Designing a minibinder against a DUF3168 protein

The target is a DUF3168 domain-containing protein from Alcaligenaceae.

Target sequence: MLDDVKAWIQAIIGSGYAYSMGMWVDNASNSASKICSIQAGGGSPPVVDTRHQRIRVVLLGGREQTPGGASDKATIMTDANALVRATLNGPVPCGTATINTISEPIGPGYTTESRPWVEVSFEILF

Starting binder sequence: SVEAMFRRFVAELVRLRESSYEAISAVLRRWQAEAAALGVTDREARILGQRIHDEVDRQYRELLAQ

Here is the predicted structure of the unmutated complex.
Amino acid sequence: MLDDVKAWIQAIIGSGYAYSMGMWVDNASNSASKICSIQAGGGSPPVVDTRHQRIRVVLLGGREQTPGGASDKATIMTDANALVRATLNGPVPCGTATINTISEPIGPGYTTESRPWVEVSFEILF
Amino acid sequence: SVEAMFRRFVAELVRLRESSYEAISAVLRRWQAEAAALGVTDREARILGQRIHDEVDRQYRELLAQ
Repeated sequence: MLDDVKAWIQAIIGSGYAYSMGMWVDNASNSASKICSIQAGGGSPPVVDTRHQRIRVVLLGGREQTPGGASDKATIMTDANALVRATLNGPVPCGTATINTISEPIGPGYTTESRPWVEVSFEILF
Repeated sequence: SVEAMFRRFVAELVRLRESSYEAISAVLRRWQAEAAALGVTDREARILGQRIHDEVDRQYRELLAQ
């Protein structure tokens, strides 16, 4: 399920991101890398009959002081909007009934390491 | 027809409502392939996918109420 969502995201925003299934790691070796963190959503209704899955996606630019990092803020905002538009048009993730956005993108903000970030949340229907 | 296809997949998914995620996804992959073969566009498939989900929920809840 999350692998199909990752494939859907990557088809939209491309391979220029380091994809993390779950929380991202920030260190010196990836300081200039854009990161796409894909997380299963938090609290949900009773599990027995749930055929929805909430997905939280966080796009992060490289640390702003790195050579490419200054432009990454604009890039992640553009890509976040592309993900939202893809829930209105285009194919759905494989093996799902559809995907809807829960809200407009949240951000941009900055991490303690000065990475710009934007968050987009989805609901996957089965 | 698209209508007949819709009703077949809804009936199948209602029967699988309590099945594994993998079983449900496999049926939805078949739905997606069959819809594409009938010339259903991505936009139409998205709309129909929402409707499949909603109708499966509705029919399953009716079964539980009996």

All structures here are modeled, and every effect on binding is a prediction drawn from them rather than a measurement.

1. What happens on changing the binder's arginine 46 to tyrosine? In the third helix, Arg46 hydrogen-bonds to the target backbone at Ala86, Thr87, Gly90, Pro91 and Ile99, and rests against Thr87 and Val92. Predicted binding is weaker, so the starting design remains the reference. Tyrosine retains the packing and bonds to Thr87 and Asn100, but its hydroxyl probably cannot serve as many backbone carbonyls.

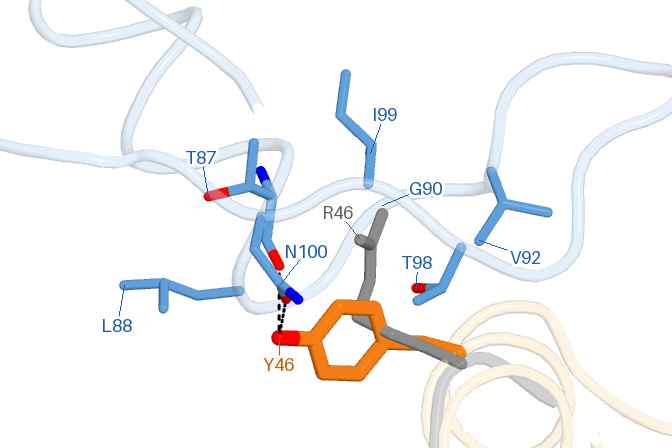
Arginine 46 (gray) to tyrosine (orange), with target residues including Thr87, Val92 and Asn100 in blue. Dashes in these pictures mark polar contacts in a single prediction; a bond that most other predictions lack is treated as absent in the text.

2. How does histidine 53 to proline fare? This third-helix residue hydrogen-bonds to the target's His52 and Phe126 backbone, and lies against Leu125 and Phe126. The mutant is predicted to bind more weakly. Proline touches the target's Ala97 and Leu125 but donates no hydrogen bonds. It may also distort the helix, since the binder's Arg46 and Gln50 lose contacts.

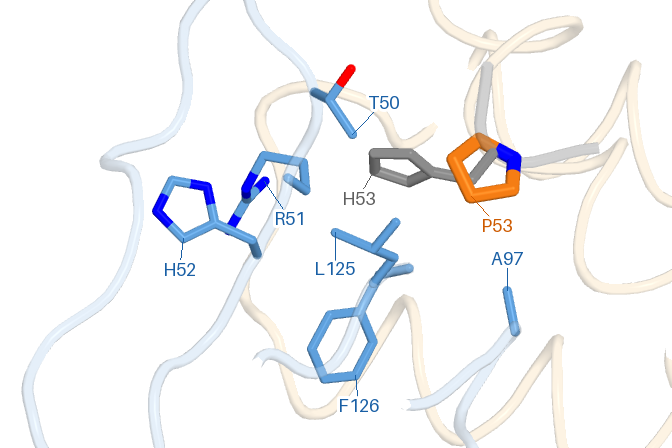
Histidine 53 to proline, near the target's His52, Ala97, Leu125 and Phe126.

3. What about aspartate 42 to glutamate, where the third helix meets the target's loop residues Gly90 and Pro91? The mutation is computed to be unfavorable. Glutamate touches the same residues, so the contacts do not account for the result.

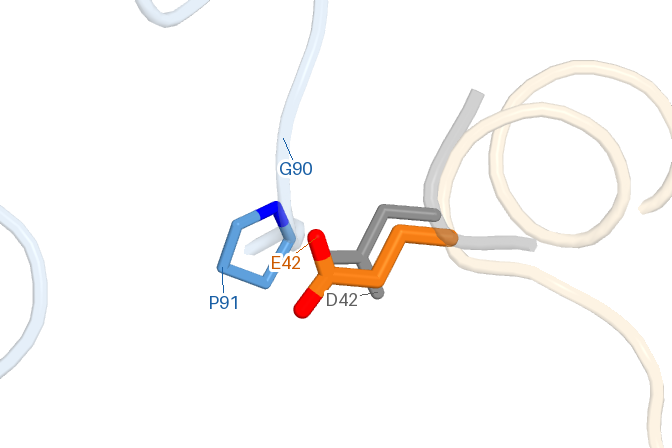
Aspartate 42 to glutamate, beside the target's Gly90 and Pro91.

4. What follows from arginine 46 to phenylalanine, at the site that bonds to the target backbone around Thr87 and Ile99? Predicted binding is much weaker, and the complex has no reliably modeled arrangement. With neither charge nor a donor group, the ring presumably leaves the target's carbonyls without a partner.

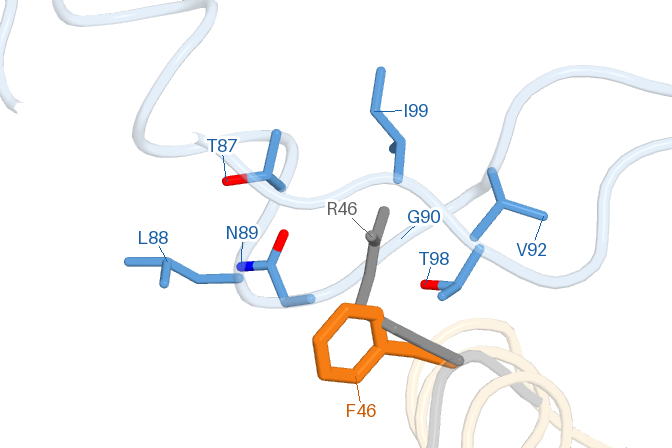
Arginine 46 to phenylalanine, with the target's Thr87, Gly90, Val92 and Ile99.

5. How does histidine 53 to leucine affect the spot where histidine meets the target's His52, Leu125 and Phe126? It is predicted to be severely damaging. Leucine contacts the target's Thr50, Ala97, Leu125 and Phe126 but, like proline, forms no hydrogen bonds. Histidine's flat, polar ring may suit this site better, though why leucine fares worse than proline is unclear.

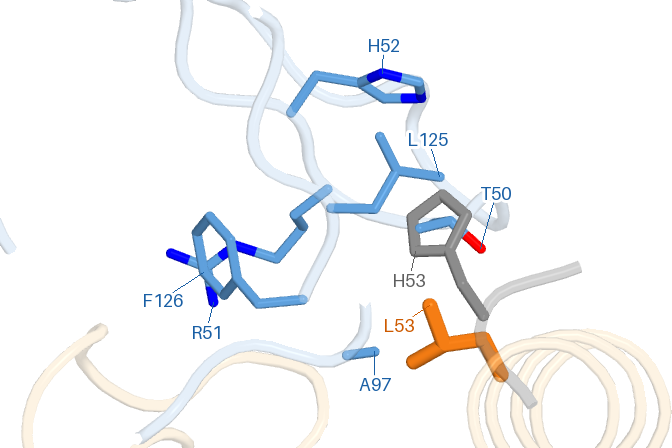
Histidine 53 to leucine, among the target's Thr50, Ala97, Leu125 and Phe126.

6. What does arginine 46 to alanine do, given arginine's backbone bonds and its packing against the target's Thr87 and Val92? The mutant is predicted to bind far more weakly, and its placement on the target is uncertain. A methyl group likely offers neither the reach nor the polarity this site needs.

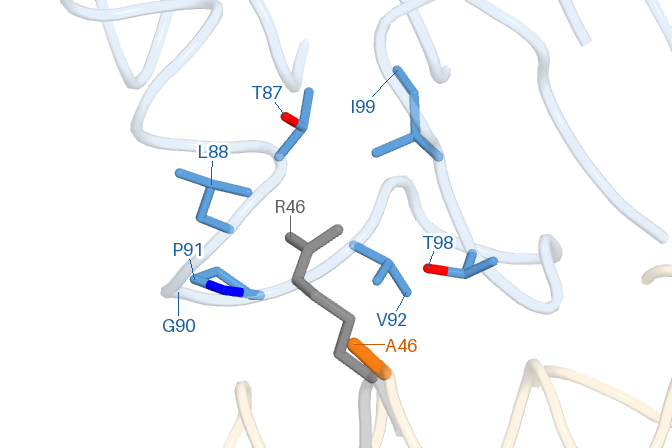
Arginine 46 to alanine, laid onto the earlier design's pose near the target's Thr87, Val92 and Ile99.

7. What comes of arginine 17 to tyrosine? This loop residue forms a salt bridge with the target's Asp49, and both touches Arg51 and bonds to it through the backbone. Predicted binding is stronger, and the mutant becomes the reference. Tyr17 keeps only the packing on Arg51, and the binder's Tyr60 leaves Asp49, so the contacts alone do not explain the gain. Perhaps a neutral ring is a better neighbor for Arg51 than another positive charge.

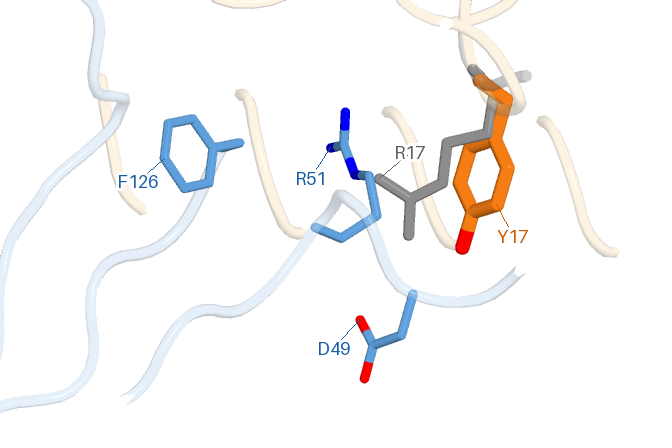
Arginine 17 to tyrosine, by the target's Asp49 and Arg51.

8. What is the effect of glutamine 32 to arginine? From the second helix, Gln32 hydrogen-bonds to the target backbone at Pro93, Gly95 and Thr96, and touches Cys94. The change is computed to be unfavorable. Arginine finds no lasting contact. Glutamine's amide both donates and accepts hydrogen bonds, which probably matches this loop better than a longer, donor-only side chain.

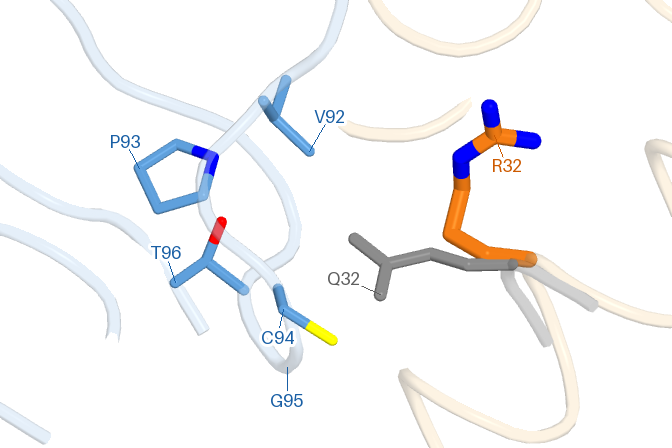
Arginine replacing glutamine 32 at the target loop from Val92 to Thr96.

9. How about serine 25 to glycine, at a second-helix position that touches the target's Gly95 and bonds to its backbone? The mutant is predicted to bind more weakly. Glycine only grazes Gly95, and the binder's Gln32 loses its contact with the target's Cys94. The missing hydroxyl is a likely cause, and glycine may also loosen the helix.

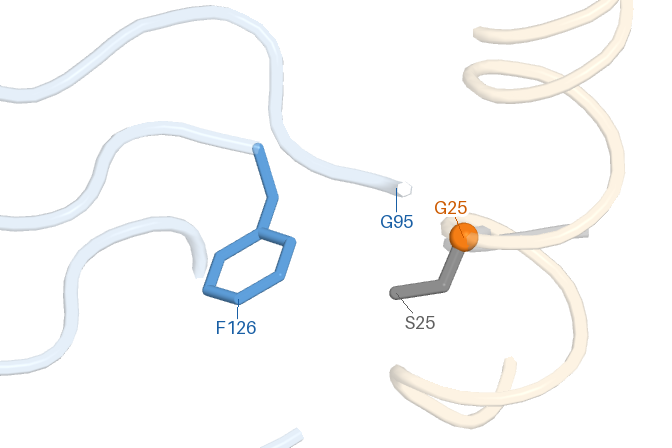
Serine 25 to glycine, with the target's Gly95 and Phe126.

10. Does aspartate 57 to glutamate matter, at a third-helix position that just brushes the target's Arg51? Predicted binding is essentially unchanged, and the reference keeps aspartate. Glutamate comes close to the target's like-charged Asp49, apparently at little cost in this peripheral spot.

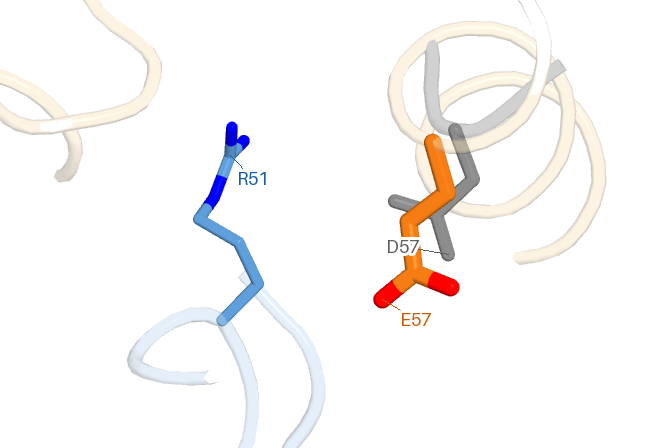
Aspartate 57 to glutamate, near the target's Arg51.

11. How does arginine 46 to tyrosine behave with Tyr17 in place? Here arginine has the same backbone bonds and lies against the target's Thr87, Leu88 and Val92. The mutation is predicted to be highly damaging. Tyrosine manages only a hydrogen bond to the target's Asn100, again suggesting that a stiff, neutral ring fits these carbonyls poorly.

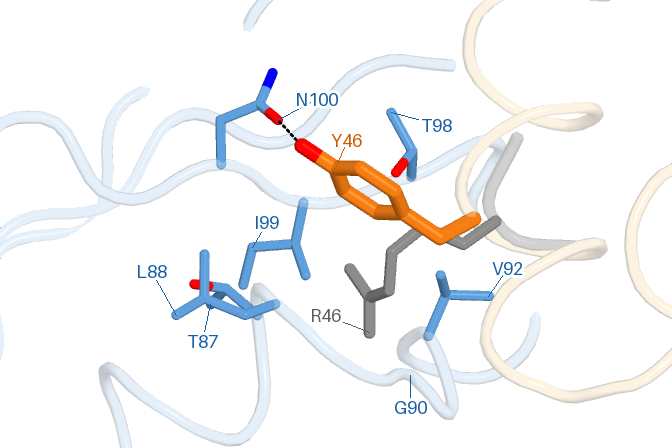
Arginine 46 to tyrosine in the Tyr17 design, with the target's Thr87, Leu88, Val92 and Asn100.

12. What happens with glycine 49 to phenylalanine, where the third helix scarcely meets the target's Ala97? Predicted binding is weaker. The ring settles against the target's Val92 and Ala97, but the binder's Arg46 loses contact with Leu88, and its Gln50 with Thr98. The added bulk may push the helix out of position, despite new hydrogen bonds elsewhere.

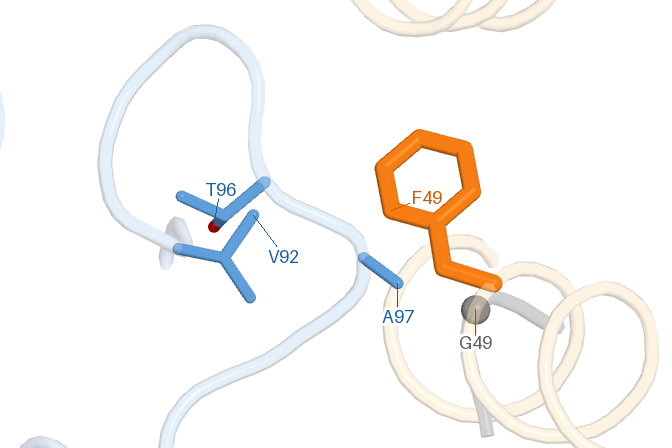
Glycine 49 to phenylalanine, facing the target's Val92, Thr96 and Ala97.

13. What does arginine 46 to lysine do to the backbone bonds and the packing on the target's Thr87, Leu88 and Val92? The mutant is predicted to bind more tightly and becomes the reference, carrying Tyr17 and Lys46. Lysine keeps that packing and the backbone bonds to Thr87 and Ile99, gives up the others, and adds hydrogen bonds to Thr98 and Asn100. The binder's Arg43 also gains bonds to the target's Asn89. Lysine preserves the positive charge and flexibility that the aromatic residues and alanine lack, and its smaller tip may fit better than arginine's.

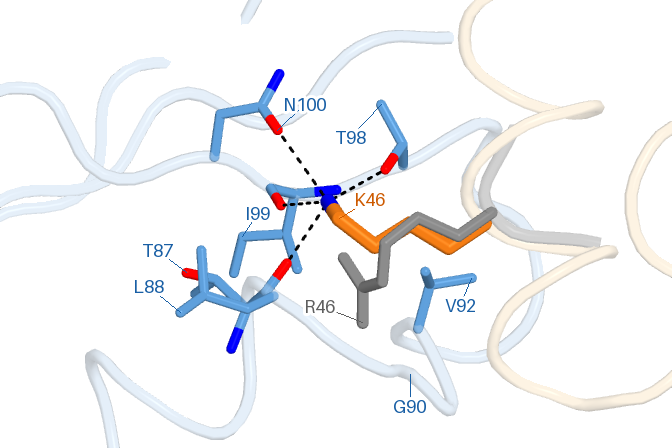
Arginine 46 to lysine, among the target's Thr87, Thr98, Ile99 and Asn100.

14. With Lys46 present, what follows from glutamine 32 to arginine, where glutamine still holds the target's Pro93 to Thr96 loop? This is computed to be unfavorable. Arginine again makes no stable contact, and the binder's Arg43 loses its bonds to the target's Asn89. The loop seems to prefer the amide in either background.

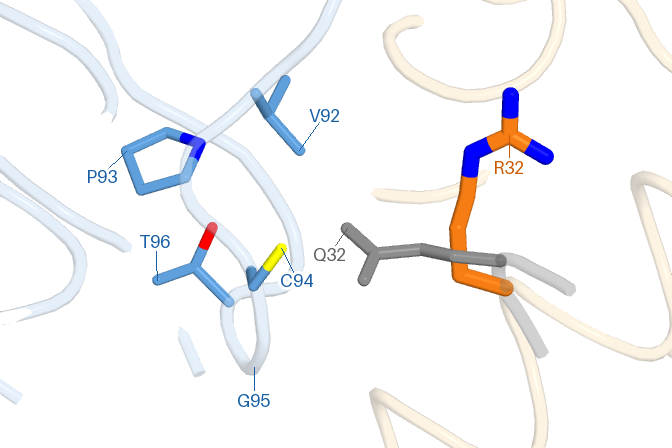
Glutamine 32 to arginine in the Lys46 design, beside the target's Pro93, Cys94, Gly95 and Thr96.

15. How does tyrosine 21 to methionine affect the second helix, where the ring rests on the target's Phe126? It is predicted to be tolerated, and the reference stays as it is. Methionine also lies against Phe126, suggesting that a nonpolar surface is enough here.

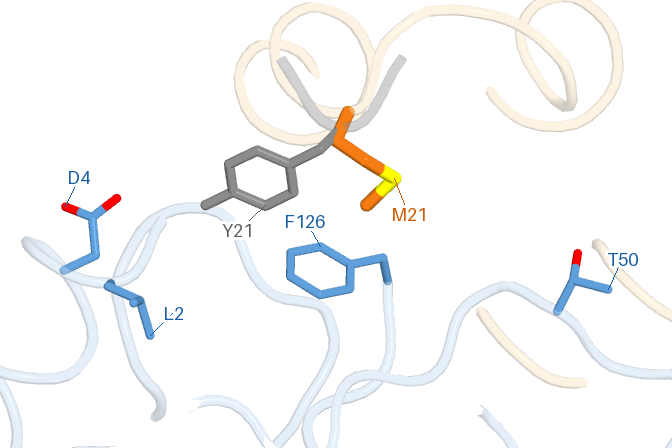
Tyrosine 21 to methionine, with the target's Leu2, Asp4 and Phe126.

16. What about isoleucine 24 to arginine, at another second-helix contact with the target's Phe126? Predicted binding stays about the same, and isoleucine is retained. Arginine turns to hydrogen-bond with the target's Thr50 and touch Arg51, while the binder's His53 gains bonds to Arg51. These polar contacts may simply offset the lost hydrophobic one.

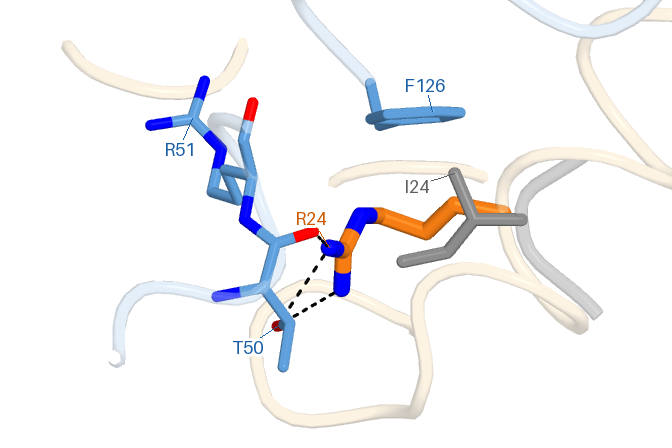
Isoleucine 24 to arginine, near the target's Thr50, Arg51 and Phe126.

17. What results from arginine 43 to tyrosine? This third-helix residue touches the target's Asn89 and bonds to it through both backbone and side chain. The mutation is computed to be neutral and is not carried forward. Tyrosine keeps the packing and the bond between backbones, so the side-chain bond probably adds little.

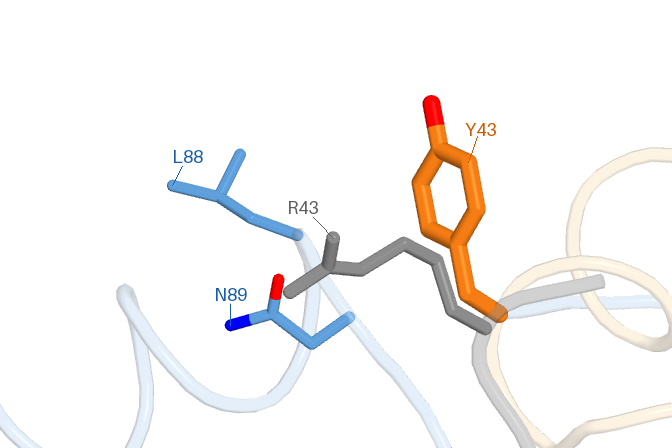
Arginine 43 to tyrosine, beside the target's Leu88 and Asn89.

18. What does serine 20 to glycine change, at a loop position in faint contact with the target's Thr50? The mutant is predicted to bind about as tightly as the reference, which keeps serine. Glycine has no consistent contact, but there was probably little to lose.

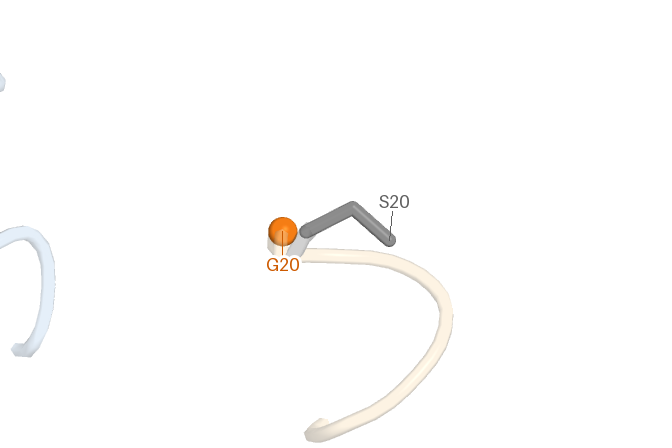
Serine 20 to glycine, with no target residue close enough to be drawn.

The best design overall carries arginine 17 to tyrosine and arginine 46 to lysine. Its predicted binding is much stronger than that of the starting design, and its interface is modeled with confidence.

Final binder sequence: SVEAMFRRFVAELVRLYESSYEAISAVLRRWQAEAAALGVTDREAKILGQRIHDEVDRQYRELLAQ

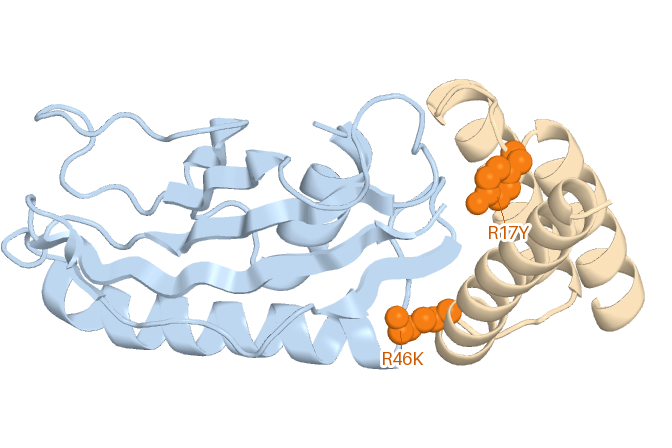
The whole final complex, with the target in pale blue, the binder in pale orange and the mutated side chains as orange spheres.

The predictions favor a binder that satisfies the exposed backbone of the target between Thr87 and Asn100. Binder position 46 does best with a long, flexible, positively charged donor, lysine ahead of arginine. Gln32 supplies an amide and Ser25 a small hydroxyl for the target loop around Gly95. Position 42 favors aspartate over glutamate, and position 49 favors glycine over a bulky ring.

Near the target's Arg51, Leu125 and Phe126, the predictions favor tyrosine at binder position 17 and histidine at 53, although His53 only packs in the final model, leaving the role of its hydrogen bonds uncertain. The binder's Leu28 against Phe126, Arg29 paired with Asp4, and Gln50 bonded to Asn100 also support the modeled interface but were never varied. Positions 20, 21, 24, 43 and 57 each tolerate the substitution tried. The changes to avoid, by these predictions, are aromatic residues or alanine at 46, leucine or proline at 53, arginine at 32, glycine at 25, glutamate at 42 and phenylalanine at 49.